# Reading a nanobody interface on a Chitinibacteraceae integrase

The surface this nanobody covers on its target, a site-specific integrase from Chitinibacteraceae, is mostly loop, with helices along its edges. One stretch offers aspartates and a tryptophan, and another offers small side chains and accessible backbone. The target sequence may represent just one domain of the protein.

Target sequence: MNRDLTEDELRRLFKCLKNHRADPLARRDLAVYQFLNETGLRINEFAQTTKGDARQWIQNARLFIAASRRKGVRTQAGRIERRDHSYLLNQTASNALRELLTLNEQQMRSQGDLWDDDCPLVVAKTGAALSVRSYQARLQGWANQAGLPAGISPHCFRHTVAQRTRRQTVASDPFLQVAYKLGQSARASAMLYSKPSRQELEAEAERLEGHRGGRTPKREFLRGMHA

Starting nanobody (VHH): QVQLVESGGGSAQPGGSLRLSCAVSGSIFSLRILGWFRQAPGKQRELVARISKRRDKTNYADSVKGRFTISRDNGWNTVYLQSNSLKPEDSAVYYCNVLAKTSGSPLYEAYWGQGTQVTVSS

Every structure and outcome here is a computed view of the interface, not a laboratory measurement. Numbering runs sequentially along each chain and follows no antibody scheme.

At the start, the binder's R32 and K101 form salt bridges with target D113 and D118, respectively, while CDR2 lies along target S110 to L114. Binder L99 and Y108 rest against target W115, and binder F37, A110 and W112 gather around target T126.

## 1. K57T

The predicted outcome of K57T for engagement of the target is essentially no change. In CDR2, the lysine lies against target G112, and the shorter threonine hydrogen-bonds to that glycine's backbone. The exchange looks roughly even, suggesting that the positive charge matters little here. The starting design stays.

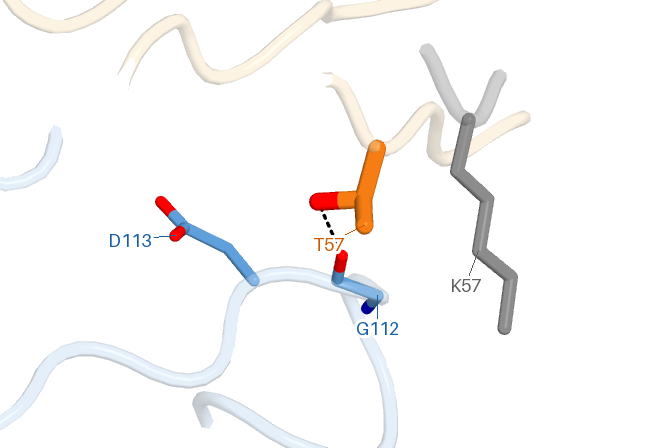
K57T beside target G112 and D113, with the old side chain in gray, the new one in orange and target residues in blue. The close-ups each come from a single predicted structure, whose polar contacts are dashed; the text counts only contacts that most of the models share.

## 2. L99Y

On this prediction, L99Y would make binding weaker. The CDR3 leucine nestles among target W115, G127 and A128, whereas the tyrosine variant cannot be placed reliably on the target. A longer, rigid ring with a polar tip may fit poorly in a space bounded by tryptophan and backbone. Leucine is kept.

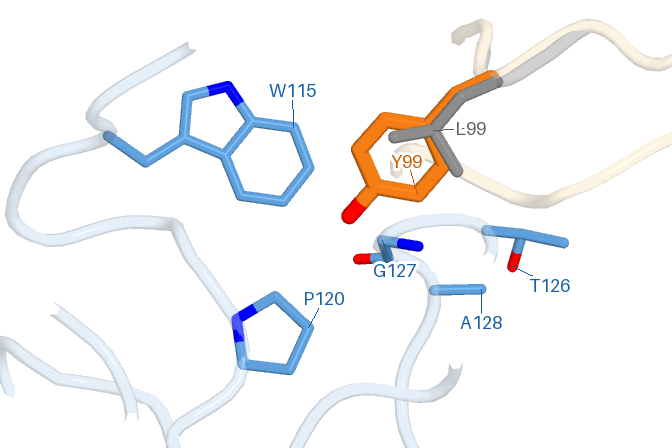
L99Y laid onto the earlier design's pose, near target W115, G127 and A128.

## 3. P106R

The P106R variant is predicted to bind the target far better. Proline at this CDR3 position makes no lasting contact. Arginine forms a salt bridge with target D53, hydrogen-bonds to the backbone of target Q48 and lies against target R69.

That brings like charges close together, but arginines can stack, especially with a carboxylate nearby. The new polar contacts seem to outweigh any repulsion, and this becomes the best design so far.

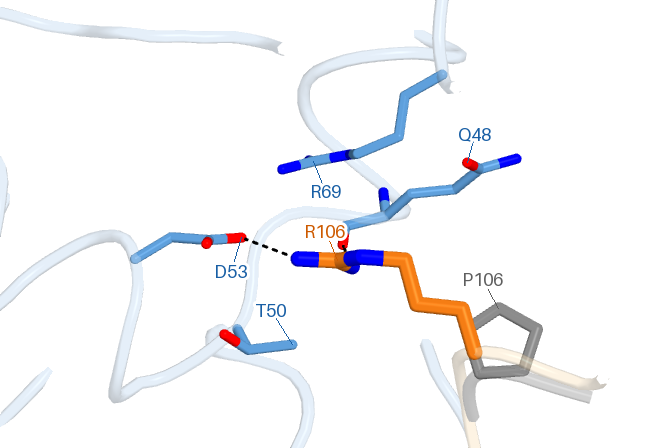
P106R with target Q48, T50, D53 and R69.

## 4. F29S/S105Q/R106P

Per the model, binding after F29S/S105Q/R106P moves downward relative to the best design so far. Binder positions 29 in CDR1 and 105 in CDR3 have no stable contact before or after. Restoring proline removes the arginine's interactions with target Q48, D53 and R69. Given the previous variant, that is the likely cause, although the other substitutions may contribute. None is carried forward.

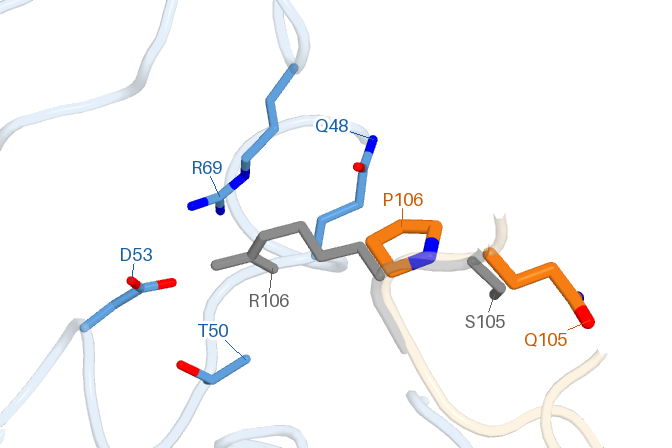
R106P and S105Q with target Q48, T50, D53 and R69.

## 5. R50L

The computed outcome of R50L is a large loss of engagement. In the best design so far, this CDR2 arginine hydrogen-bonds to target Q111 and the backbone of target K125, and forms a salt bridge with target D113. Leucine merely leans against Q111. It lacks the reach, charge and hydrogen-bond donors that appear to let arginine link the two target stretches, so R50 stays.

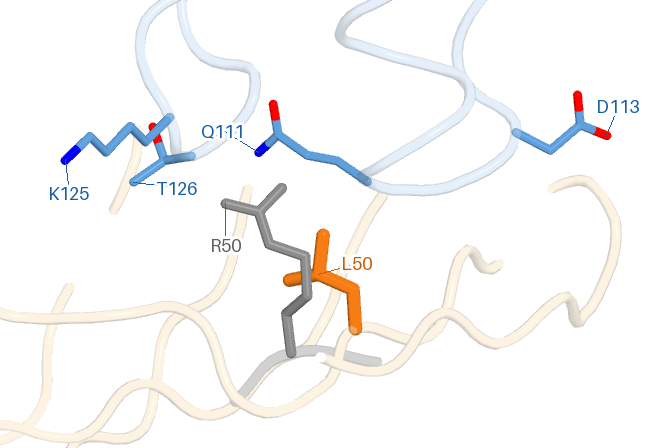
R50L among target Q111, D113, K125 and T126.

## 6. L107Y

L107Y would make binding much weaker, on this prediction. The CDR3 leucine rests against target Q48. Tyrosine keeps that contact, reaches target T50 and hydrogen-bonds to target R69, so the contacts alone do not explain the loss. Perhaps the ring disturbs the patch that the binder's neighboring R106 also uses. The substitution is dropped.

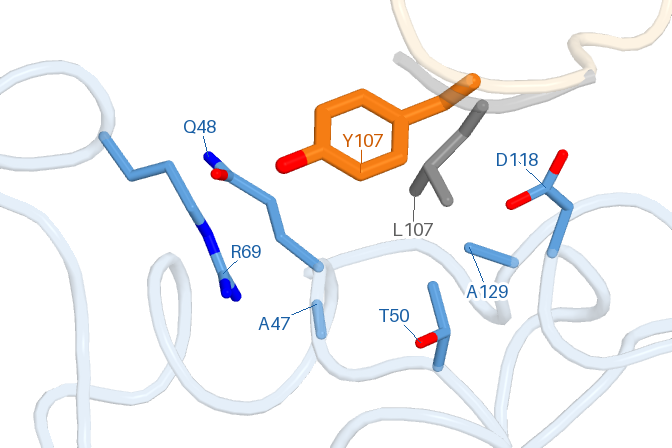
L107Y with target Q48, T50, R69 and nearby residues.

## 7. R50K/N59I/L107F

The R50K/N59I/L107F variant is expected to bind far worse. Lysine at binder position 50 keeps the charge but trades arginine's network for a hydrogen bond to the backbone of target Q111. Also in CDR2, isoleucine at 59 loses asparagine's hydrogen bond to the target S110 backbone and its contact with Q111. Phenylalanine at 107 spreads from target Q48 onto T50 and A129.

Lost polar contacts and the bulkier ring are both plausible causes, and this variant cannot separate them. All three substitutions are discarded.

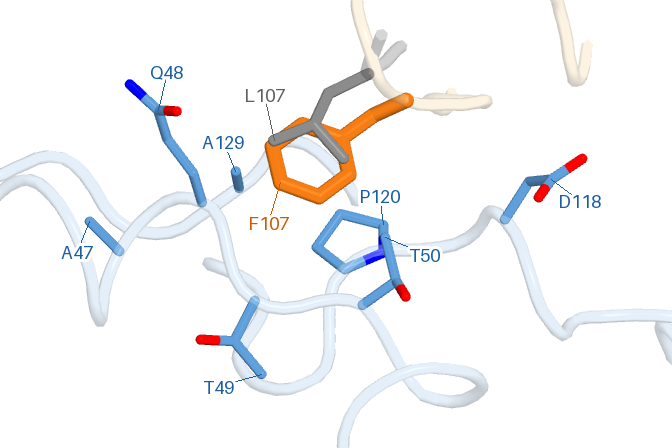
L107F with target Q48, T50, A129 and their neighbors.

## 8. L107H

Modelled binding after L107H moves sharply downward. Where leucine sits snugly against target Q48, histidine only grazes it. A flat, polar ring seems a poor replacement for a branched hydrocarbon, which can settle against the nonpolar part of a glutamine. L107 stays.

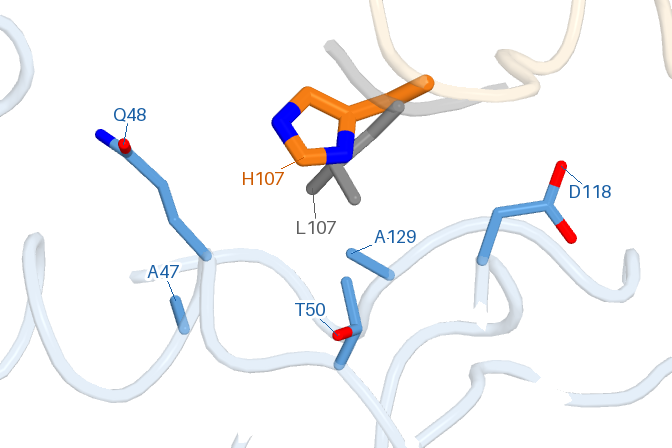
L107H near target A47, Q48, T50, D118 and A129.

## 9. N59H

For N59H, the predicted outcome is little or no change in engagement. Asparagine hydrogen-bonds to the backbone of target S110 and contacts target Q111, while histidine just brushes S110. The binder's R50 also loses its hydrogen bond to the target K125 backbone. Apparently neither bond is essential, but with no gain the design keeps N59.

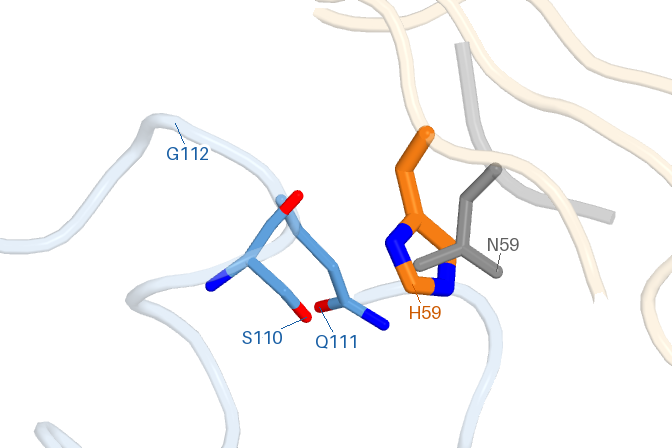
N59H alongside target S110, Q111 and G112.

## 10. L107D

On this prediction, L107D would make binding far weaker. The leucine that lay against target Q48 is gone, and no dependable bound arrangement emerges from which to read new contacts. Aspartate is costly to shield from water, and it might also be repelled by nearby target D118. Leucine is retained.

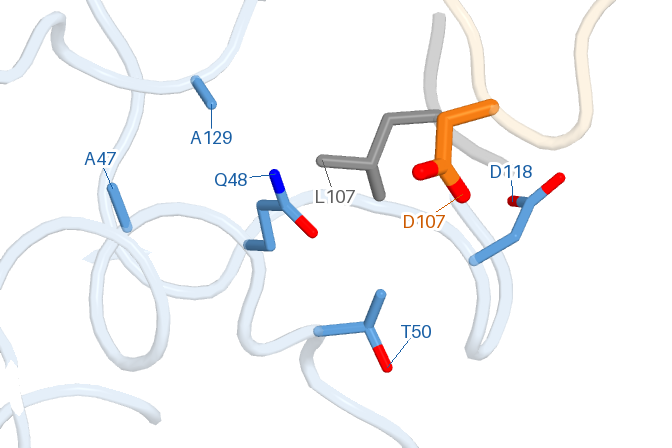
L107D laid onto the earlier design's pose, near target Q48, T50 and D118.

## 11. N97D

The N97D variant is computed to bind much worse. Asparagine, at the base of CDR3, only skims target T126, and aspartate makes no persistent contact. So small a contact change hardly explains the result. One possibility is that a negative charge is poorly tolerated in a sheltered spot near the binder residues surrounding T126. N97 stays.

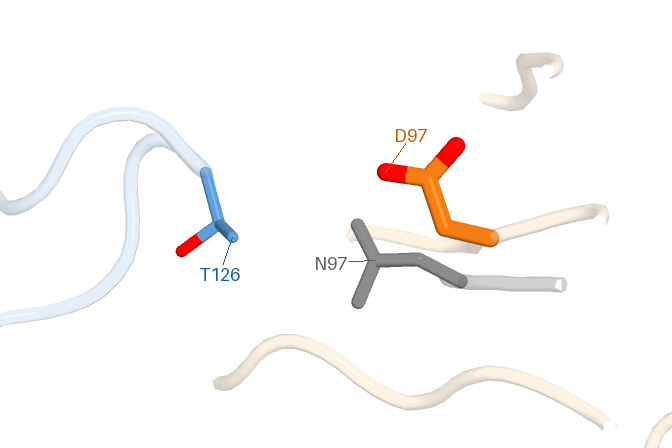
N97D next to target T126.

## 12. K57T/R106P/Y108R

Per the model, binding after K57T/R106P/Y108R falls far below that of the best design so far. Beforehand, binder K57 lightly touches target G112, binder R106 engages target Q48, D53 and R69, and CDR3's Y108 lies against target W115 and D118. Afterward, the nanobody's placement is too uncertain to assign contacts.

K57T alone was about neutral, while losing R106 is probably costly. Removing the aromatic ring beside W115 may add to the damage, but that effect is not isolated. The variant is set aside.

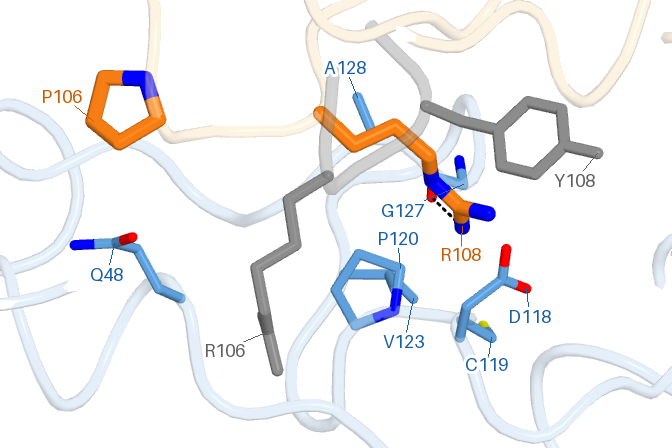
Y108R and R106P with target residues including Q48, D118, P120 and A128.

## 13. R50E

The predicted outcome of R50E is a heavy loss. Arginine's interactions with target Q111, D113 and K125 give way to a glancing contact with Q111. Reversing the charge also puts a carboxylate near D113, where repulsion probably replaces attraction. R50 is kept.

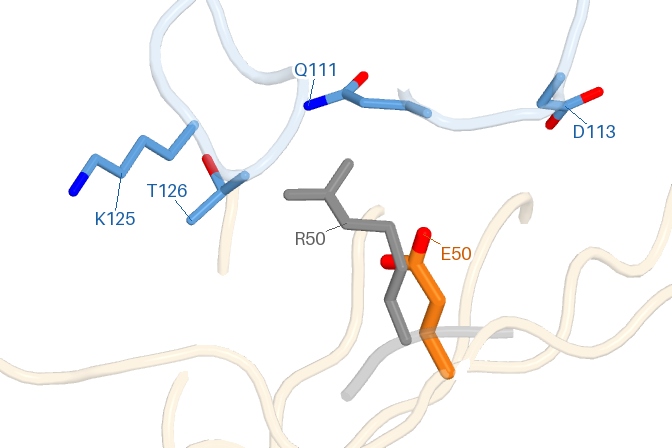
R50E among target Q111, D113, K125 and T126.

## 14. S52I

S52I would make binding stronger, according to the prediction. The CDR2 serine hydrogen-bonds to target D113, whereas isoleucine presses against that residue. Meanwhile, binder R32, which in the best design so far pairs with target D116 and D118, leaves them for a salt bridge with D113.

The gain may come from closer packing, from freeing D113 to pair with R32, or from both. S52I joins P106R in the best design so far.

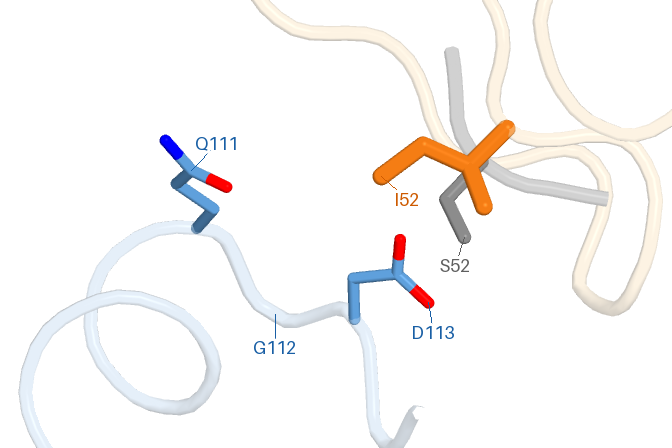
S52I beside target Q111, G112 and D113.

## 15. I33N/R50N/I52N

The I33N/R50N/I52N variant is predicted to bind worse. At position 33 in CDR1, either side chain makes only faint contact with target D113 and T126. Asparagine at binder position 50 loses the hydrogen bond to the target K125 backbone, and at 52 it scarcely reaches D113. The CDR2 changes look the likelier causes, though none of the three is tested alone. They are not carried forward.

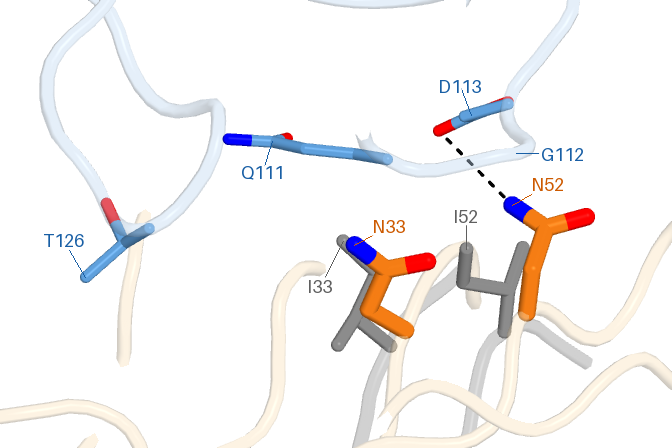
I52N and I33N with target Q111, G112, D113 and T126.

## 16. L34M/K57T/S105Q

Modelled binding after L34M/K57T/S105Q moves upward from the best design so far. Binder positions 34 in CDR1 and 105 in CDR3 have no sustained target contact either way, and threonine at 57 touches target G112 more lightly than lysine did. These contacts do not explain the gain. A subtle change in the nanobody's core or loop shape is possible, but no single substitution can take the credit. All three are kept.

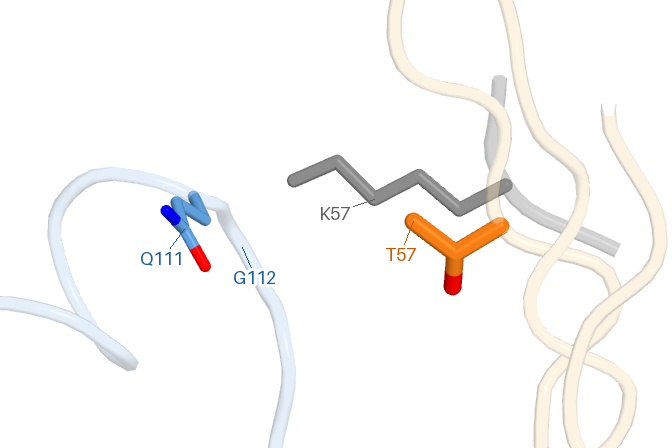
K57T beside target Q111 and G112.

## The final design and what this target wants

The best design overall is L34M/S52I/K57T/S105Q/P106R. It is predicted to bind far better than the starting nanobody, and its interface is modelled with confidence.

Final sequence: QVQLVESGGGSAQPGGSLRLSCAVSGSIFSLRIMGWFRQAPGKQRELVARIIKRRDTTNYADSVKGRFTISRDNGWNTVYLQSNSLKPEDSAVYYCNVLAKTSGQRLYEAYWGQGTQVTVSS

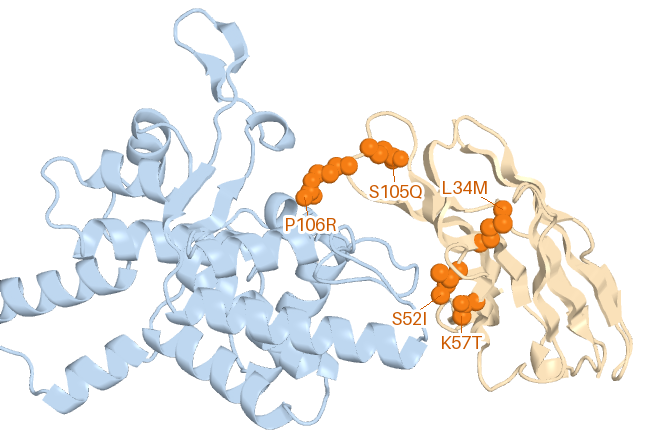
The whole final complex, with the target in pale blue, the binder in pale orange and side chains that differ from the start as orange spheres.

The predictions favor arginine at binder position 106, reaching target D53 and the Q48 backbone, and at position 50, where a long, positive hydrogen-bond donor suits the region around target Q111, D113 and K125. Binder R32 and K101 meet target D113 and D118 with complementary charges, although neither was varied.

For packing, they favor aliphatic side chains in the binder: isoleucine at 52 against target D113, leucine at 99 among target W115, G127 and A128, and leucine at 107 against target Q48. Binder Y108 also covers W115, and binder F37, A110 and W112 surround target T126, though their individual contributions are untested. Binder positions 57 and 59 look more forgiving, tolerating threonine and histidine, respectively.

The predictions argue against tyrosine at binder position 99, rings at 107, acidic side chains at 50, 97 or 107, and giving up either R50 or R106. They also suggest that extra contacts are an unreliable guide on this surface, since tyrosine at 107 touches more of the target than leucine does and is still predicted to bind far worse.